Designing a minibinder against the small subunit of NADPH nitrite reductase

The site on the small subunit of NADPH nitrite reductase posed a problem of mixed chemistry. Its strands and loops placed aromatic and aliphatic side chains beside charged groups and exposed backbone. Covering nonpolar surface releases water and generally favors association, whereas covering a polar group costs energy unless a new partner replaces that water. A binder had to strike this balance across the whole site.

Target sequence: MKQQVCHLSELTPFQGCGAWIGDQQAALFYLPGDEPHVYALQNWDPIGKAYVMARGIVGDVKGEPCVASPLYKQHFSLLTGQCVEKPDVALKTWRVLVEEGQVYVLLSETALA

Starting minibinder, 74 residues: NNLFYTSKNPEVNRAIDRIIYFISENAKSLEERQRLANRFMKALEEDLSEFKSEKSMLRILREKYGLEILKGFQ

Co-folded model of the target and the binder:
């Protein structure tokens, strides 16, 4: 099961954007290049306790793509959601597919609950 | 619309980032920072289309959302 979220052209490279995935606030990050990817993380920053991850700053930590919270600057992996500085903290992630410019998120695990 | 928190107006997007930074540096406590940041993000969710310039954003944020800390924003 998948949700159509937006067209890829609505996303600005390296800039986060807020989105609803089901009834949950998420942040989308479009990283273009030779291996382009769209990542989806929860928007709630559990350390900063604010819905701000969509305005986070994309970068990398030791080659892993990350987003830094705008409030506390802690880095969360775009691949796993895990916080670099506090490894027992992680953001929820969704698997994202891009098909013919359309951005979809996969909901299969939530549909089983 | 399914997307939010980002404007197509570059001035507004720069102002959004500058305002978040201002809150992060000027709130008097962690709890205040969290409350102000969430209130600002709520304003973006509700009124982003009404933000035509940095000046109009600041007016709306102070008057409608009570973000008085922004009186010191430049």
């Amino acid at each position: 099961m998948k949700q159509q979220v937006c067209h890829l052209s609505e996303l600005t490279p390296f800039q986060g954007c807020g989105a609803w995935i089901g009834d949950q606030q998420a942040a989308l990050f479009y990283l273009p290049g030779d291996e382009p990817h769209v990542y989806a993380l929860q928007n709630w920053d559990p350390i900063g306790k604010a819905y701000v991850m969509a305005r986070g700053i994309v970068g990398d930590v030791k080659g892993e793509p990350c987003v830094a919270s705008p409030l506390y600057k802690q880095h969360f992996s775009l691949l796993t959601g895990q916080c670099v500085e506090k490894p027992d903290v992680a953001l929820k992630t969704w698997r994202v597919l891009v098909e013919e410019g359309q951005v979809y998120v996969l909901l299969s695990e939530t549909a089983l609950a | 619309n399914n997307l939010f928190y980002t404007s197509k107006n570059p001035e507004v997007n720069r102002a959004i980032d500058r305002i978040i930074y201002f809150i992060s540096e000027n709130a008097k406590s962690l709890e205040e920072r969290q409350r102000l940041a969430n209130r600002f993000m709520k304003a973006l969710e509700e009124d982003l289309s009404e933000f035509k310039s940095e000046k109009s954003m600041l007016r709306i944020l102070r008057e409608k959302y009570g973000l008085e800390i922004l009186k010191g924003f430049q």

The starting design met the target through an N-terminal loop and two helices. Each candidate was made from the best design up to that point, called the reference, and compared with it. Every structure and every verdict on binding here came from computation, with no experimental measurement behind it.

1. Thr6Lys left predicted binding essentially unchanged. In the binder's N-terminal loop, threonine had only grazed target residues Gln15, Gly16, Cys17 and Arg55. The longer lysine lay against the target's Cys17 and reached its Thr12 with a hydrogen bond, while binder Tyr5 gained a hydrogen bond to target Asn43. These additions brought no clear benefit, perhaps because exposed hydrogen bonds merely replace those made with water. The starting design remained the reference.

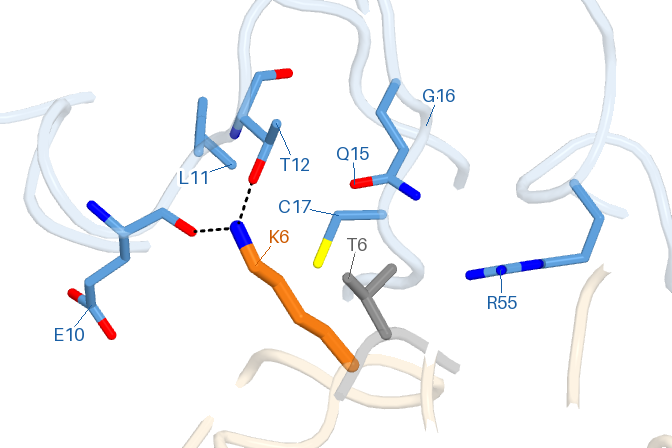
Thr6Lys is shown with the old side chain in gray, the new one in orange and target residues, including Thr12, Gln15 and Cys17, in blue. Throughout, dashed lines are the polar contacts of just the one model drawn; a bond that most other predictions lack is treated as absent in the text.

2. Ile20Glu was predicted to diminish binding. From the binder's first helix, isoleucine had rested against target Arg55 and Pro70. The candidate could not be placed reliably on the target, so the contacts of glutamate were unknown. An acid might seem a natural partner for arginine, but arginine also has a hydrocarbon stem, and that stem and the proline ring probably suited a nonpolar neighbor better. Ile20 was retained.

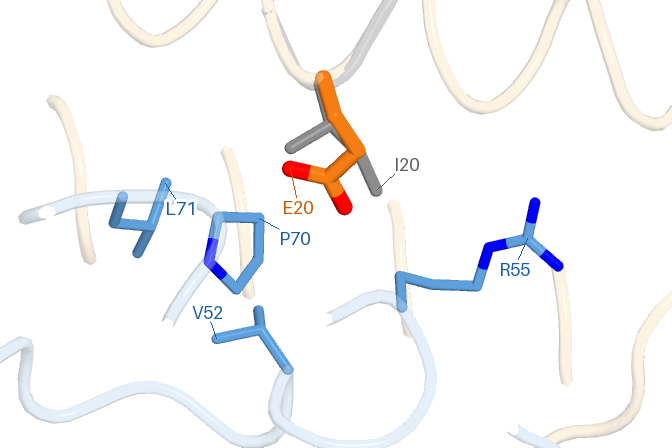
Ile20Glu is laid onto the earlier design's pose beside target Val52, Arg55, Pro70 and Leu71.

3. Gln34Thr + Met41Trp, both in the binder's second helix, diminished predicted binding. Gln34 had touched target Gly48 and Lys49 and hydrogen-bonded to the Gly48 backbone, while Met41 had fitted against target Val52 and Arg55. The new complex was too uncertain to interpret. Threonine may have been too short or tryptophan too bulky, but their effects could not be separated, and neither was kept.

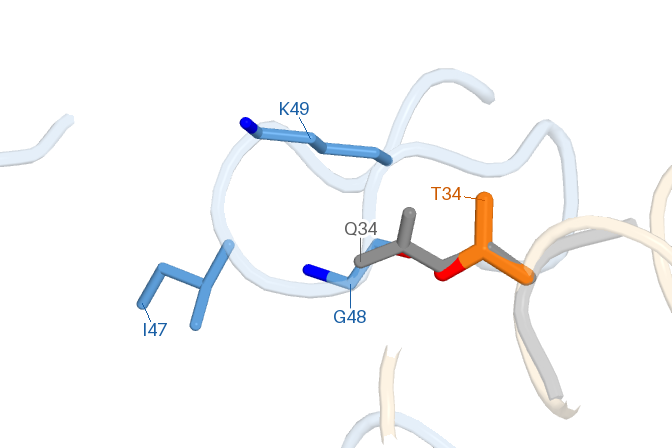
Gln34Thr is shown near target Ile47, Gly48 and Lys49.

4. Leu30Val was predicted to boost binding. Leucine, in the second helix, had leaned on target Tyr72, which the shorter valine scarcely reached. Elsewhere, binder Tyr5, Thr6 and Met41 gained packing against target Gln25, Cys17 and Tyr51, respectively, and binder Gln34 lost its hydrogen bond to the target backbone. Trimming one side chain may have let the rest of the binder settle more favorably. This candidate became the reference.

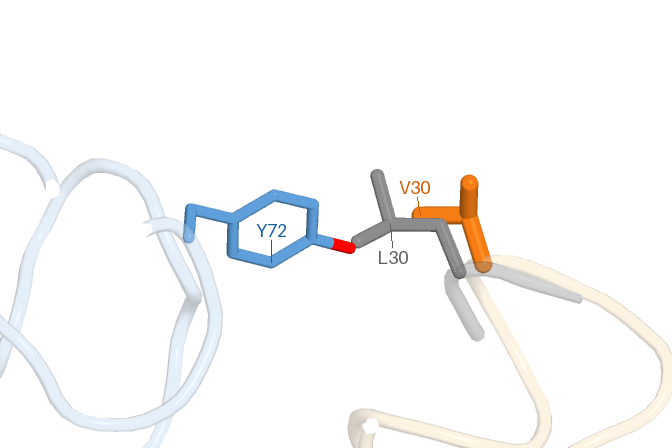
Leu30Val is shown beside target Tyr72.

5. Asn1Gln + Ser49Asp made no appreciable difference to predicted binding. The binder's Asn1 had brushed target Glu10, and glutamine found no lasting partner. Position 49, in the second helix, made no consistent contact with the target as either serine or aspartate. Binder Thr6 and Met41 lost their packing against target Cys17 and Tyr51 without evident cost, which suggested that those contacts alone did not explain the preceding gain. The reference stood.

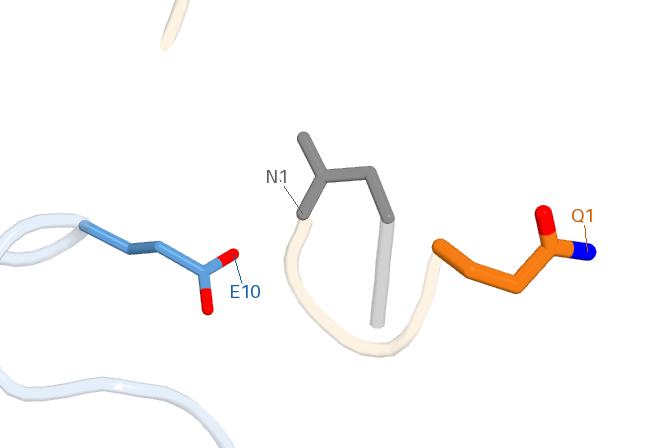
Asn1Gln is shown with target Glu10.

6. With Leu3Val, binding was predicted to diminish. Leucine in the N-terminal loop had nestled against target Cys6, Glu10 and Cys17, and valine touched the same residues, so the contacts did not explain the result. The reference kept its leucine.

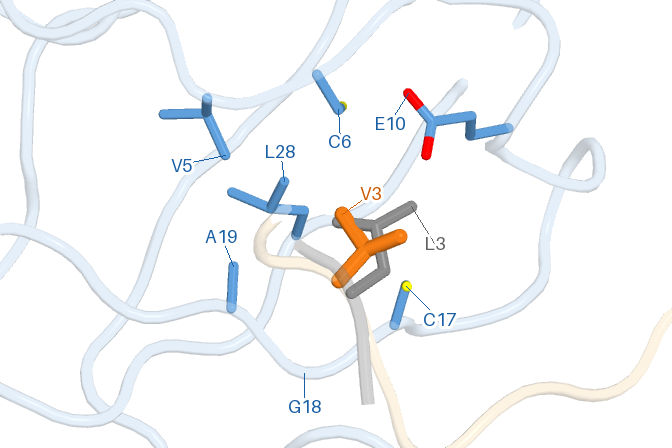
Leu3Val is shown among target residues including Cys6, Glu10 and Cys17.

7. Asp17Asn diminished computed binding. Aspartate in the first helix had formed a salt bridge with target Arg55, and no dependable arrangement emerged for the asparagine candidate. Asparagine is nearly the same size and shape but is neutral, so the comparison pointed to the negative charge as the useful feature. Asp17 stayed.

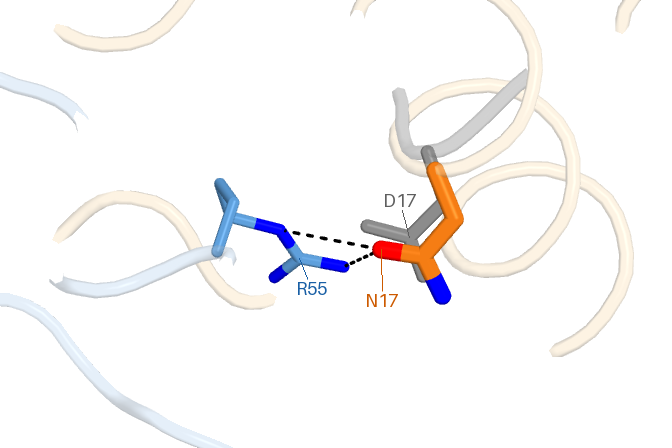
Asp17Asn is shown next to target Arg55.

8. For Met41Ile, the prediction was diminished binding. In the reference, methionine had extended from the second helix across target Tyr51, Val52 and Arg55. Isoleucine still met Tyr51 and Val52 but no longer Arg55. Binder Leu3 gained contact with target Ala19, while binder Tyr5 and Thr6 lost their packing against target Gln25 and Cys17. A long, flexible chain apparently fitted here better than a shorter, branched one, although both were hydrophobic. The mutation was dropped.

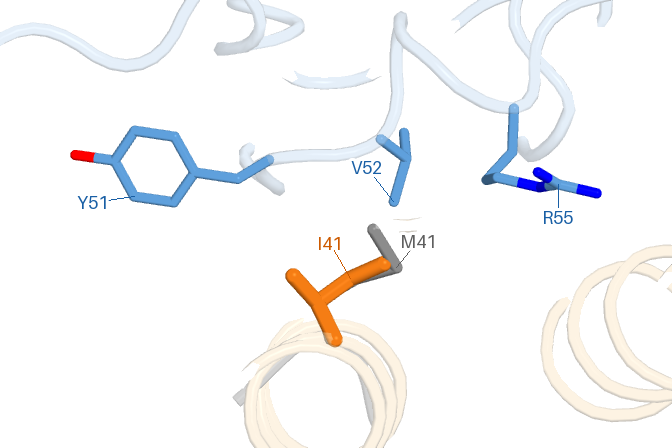
Met41Ile is shown with target Tyr51, Val52 and Arg55.

9. Phe4Tyr + Asp17Leu was predicted to diminish binding greatly. The binder's Phe4 had made a backbone-to-backbone hydrogen bond with target Gly18 and covered Gly18, Ala19, Trp20 and Gln25 on the target's strands. The candidate's position on the target was unresolved. Leucine could not preserve the salt bridge to target Arg55, a likely liability given candidate 7, and tyrosine may have added a hydroxyl where there was little room. The share of each was unknown, and both were discarded.

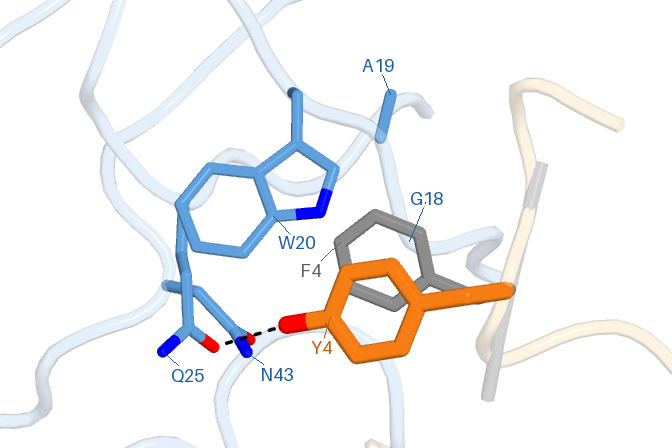
Phe4Tyr is shown with target Gly18, Ala19, Trp20, Gln25 and Asn43.

10. Arg33Tyr sharply diminished predicted binding. In the reference, this arginine of the second helix had both lain against target Tyr72 and hydrogen-bonded to it. The tyrosine candidate gave no trustworthy model of the complex. Although tyrosine can also stack and donate a hydrogen bond, its rigid ring probably could not reproduce the reach of arginine or the attraction between a cation and an aromatic ring. Arg33 was kept.

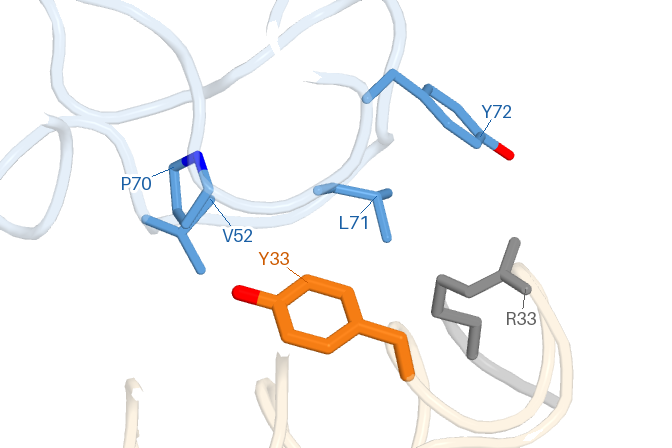
Arg33Tyr is shown near target Val52, Pro70, Leu71 and Tyr72.

11. Tyr5Phe gave a large boost to predicted binding. Tyrosine in the N-terminal loop had contacted target Gln25, Asn43 and Ala54, with a hydrogen bond to Gln25. Phenylalanine gave up that bond, sat against target Gly18, Gln25 and Ala54, and preserved the backbone hydrogen bond to target Arg55. Since the two residues differ only by a hydroxyl, that group may have cost more to bury or accommodate than its hydrogen bond repaid. The candidate, carrying Phe5 and Val30, became the reference.

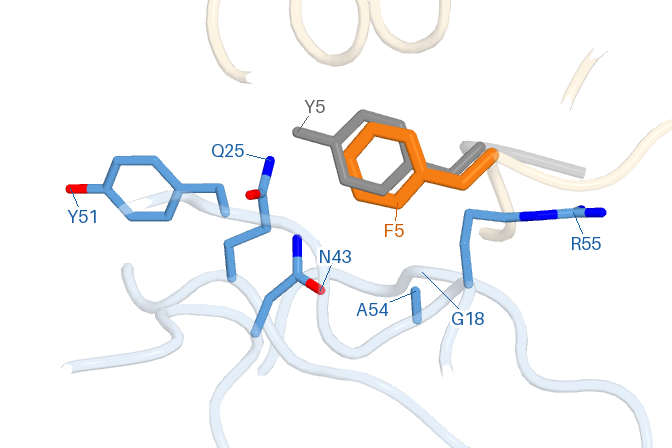
Tyr5Phe is shown among target residues including Gly18, Gln25, Asn43 and Ala54.

12. With Ile16Arg + Arg33Gly, binding was predicted to diminish steeply. Binder Ile16, in the first helix, had lain along target Arg55, and binder Arg33 had engaged target Tyr72. The new contacts could not be assigned with confidence. The first mutation risked repulsion between arginines, while the second removed a contacting side chain and put flexible glycine in a helix. Either could have been responsible, and the reference was unchanged.

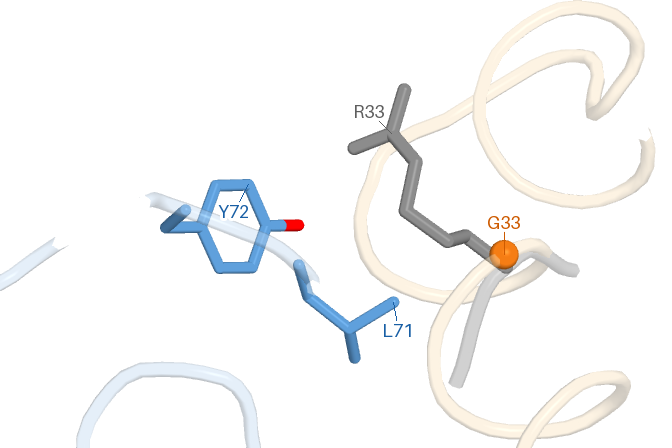
Arg33Gly is laid onto the earlier design's pose beside target Leu71 and Tyr72.

13. Asn1Gln + Leu3Val boosted predicted binding. Gln1 lightly touched target Glu10, where asparagine had made no stable contact. Val3 kept leucine's contacts with target Cys6 and Cys17 but left Glu10. Between them, binder Asn2 gained packing against target Cys6 and hydrogen bonds to Glu10 through both backbone and side chain. Binder Thr6 lost packing against target Gln15 and hydrogen bonds to the Gly16 backbone and Arg55. Leu3Val alone had been unfavorable in candidate 6, and Asn1Gln had belonged to a neutral pair in candidate 5. The gain may therefore have reflected a loop rearrangement that needed both mutations, or the presence of Phe5. Both were carried into the new reference.

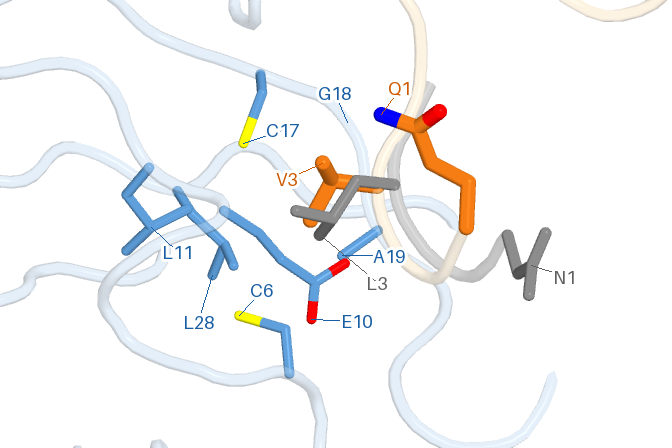
Asn1Gln + Leu3Val is shown with target residues including Cys6, Glu10 and Cys17.

14. Phe5Tyr + Ala37Val was predicted to diminish binding by a wide margin. Tyrosine kept the contacts of phenylalanine and restored the hydrogen bond to target Gln25. In the second helix, alanine had fitted against target Leu71, whereas valine only skimmed target Ala50 and Val52. Binder Ile20 and Ser24 lost contact with target Pro70 and Leu71, and binder Thr6 exchanged its hydrogen bond to target Gln15 for bonds to the Gly16 backbone and Arg55. Candidate 11 suggested that the hydroxyl was partly responsible, and the bulkier valine may also have displaced the helices. Neither was adopted.

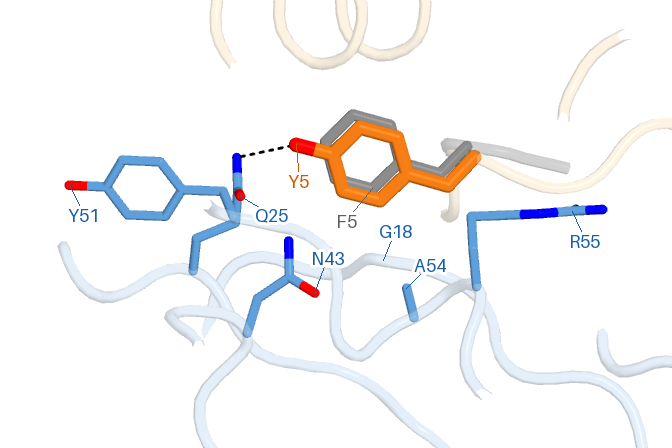
Phe5Tyr is shown among target residues including Gly18, Gln25, Ala54 and Arg55.

15. Val3Leu + Ala37Phe greatly diminished computed binding. Binder Val3 had touched target Cys6 and Cys17, and binder Ala37 had touched target Leu71, but the candidate could not be positioned with any certainty. Leucine had been accommodated at position 3 in earlier references, so crowding by the large ring at position 37 seemed the likelier cause, although it was not tested alone. The reference held.

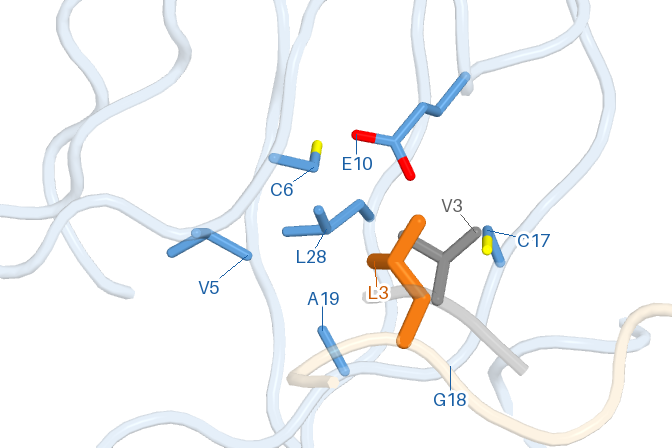
Val3Leu is shown near target residues including Cys6, Glu10 and Cys17.

16. Phe4Thr was predicted to diminish binding severely. Threonine preserved the backbone hydrogen bond between the binder's loop and target Gly18, but lost the packing that phenylalanine had made against Gly18, Ala19, Trp20 and Gln25. Binder Thr6 and Asn13 also lost their hydrogen bonds to target Gln15. Backbone pairing apparently could not compensate for the loss of a broad nonpolar side chain, and Phe4 was retained.

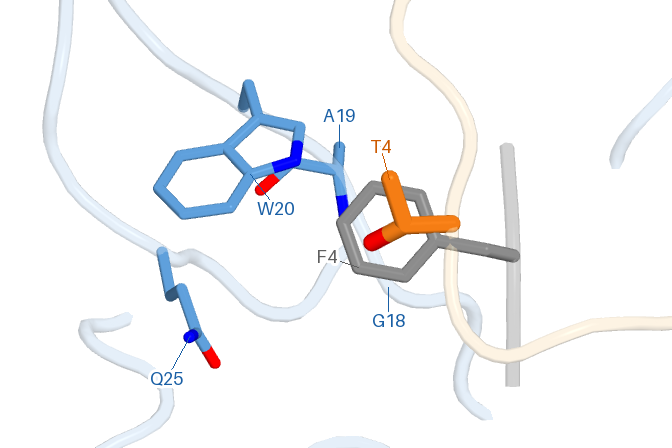
Phe4Thr is shown with target Gly18, Ala19, Trp20 and Gln25.

The best design overall was candidate 13, which differed from the start by Asn1Gln + Leu3Val + Tyr5Phe + Leu30Val. Together these mutations were predicted to boost binding greatly, and the interface was modelled with confidence.

Final sequence: QNVFFTSKNPEVNRAIDRIIYFISENAKSVEERQRLANRFMKALEEDLSEFKSEKSMLRILREKYGLEILKGFQ

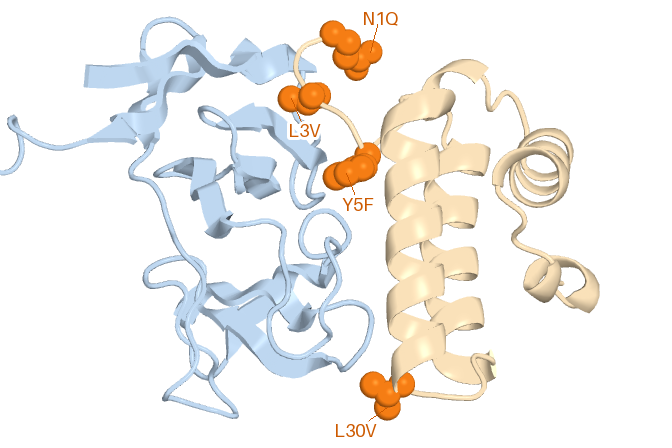
The whole final complex is shown with the target in pale blue, the binder in pale orange and the side chains that differ from the start as orange spheres.

Along the target's strands, the predictions favored a binder loop that paired its backbone with target Gly18 and presented phenylalanine at positions 4 and 5. Around target Arg55, they favored a negative charge at binder position 17, with nonpolar support from Ile16, Ile20 and the flexible Met41. Near target Leu71 and Tyr72, the preferred binder had a small alanine at 37, arginine at 33 and valine rather than leucine at 30. Valine at position 3 was favored only in the company of Gln1 and Phe5.

The predictions argued against a hydroxyl on the ring at binder position 5, a small polar residue at 4, loss of the charge at 17, an acid at 20, tyrosine at 33 and a shorter, branched chain at 41. Larger residues at 37 and a positive charge at 16 also appeared best avoided, although that evidence came only from paired mutations.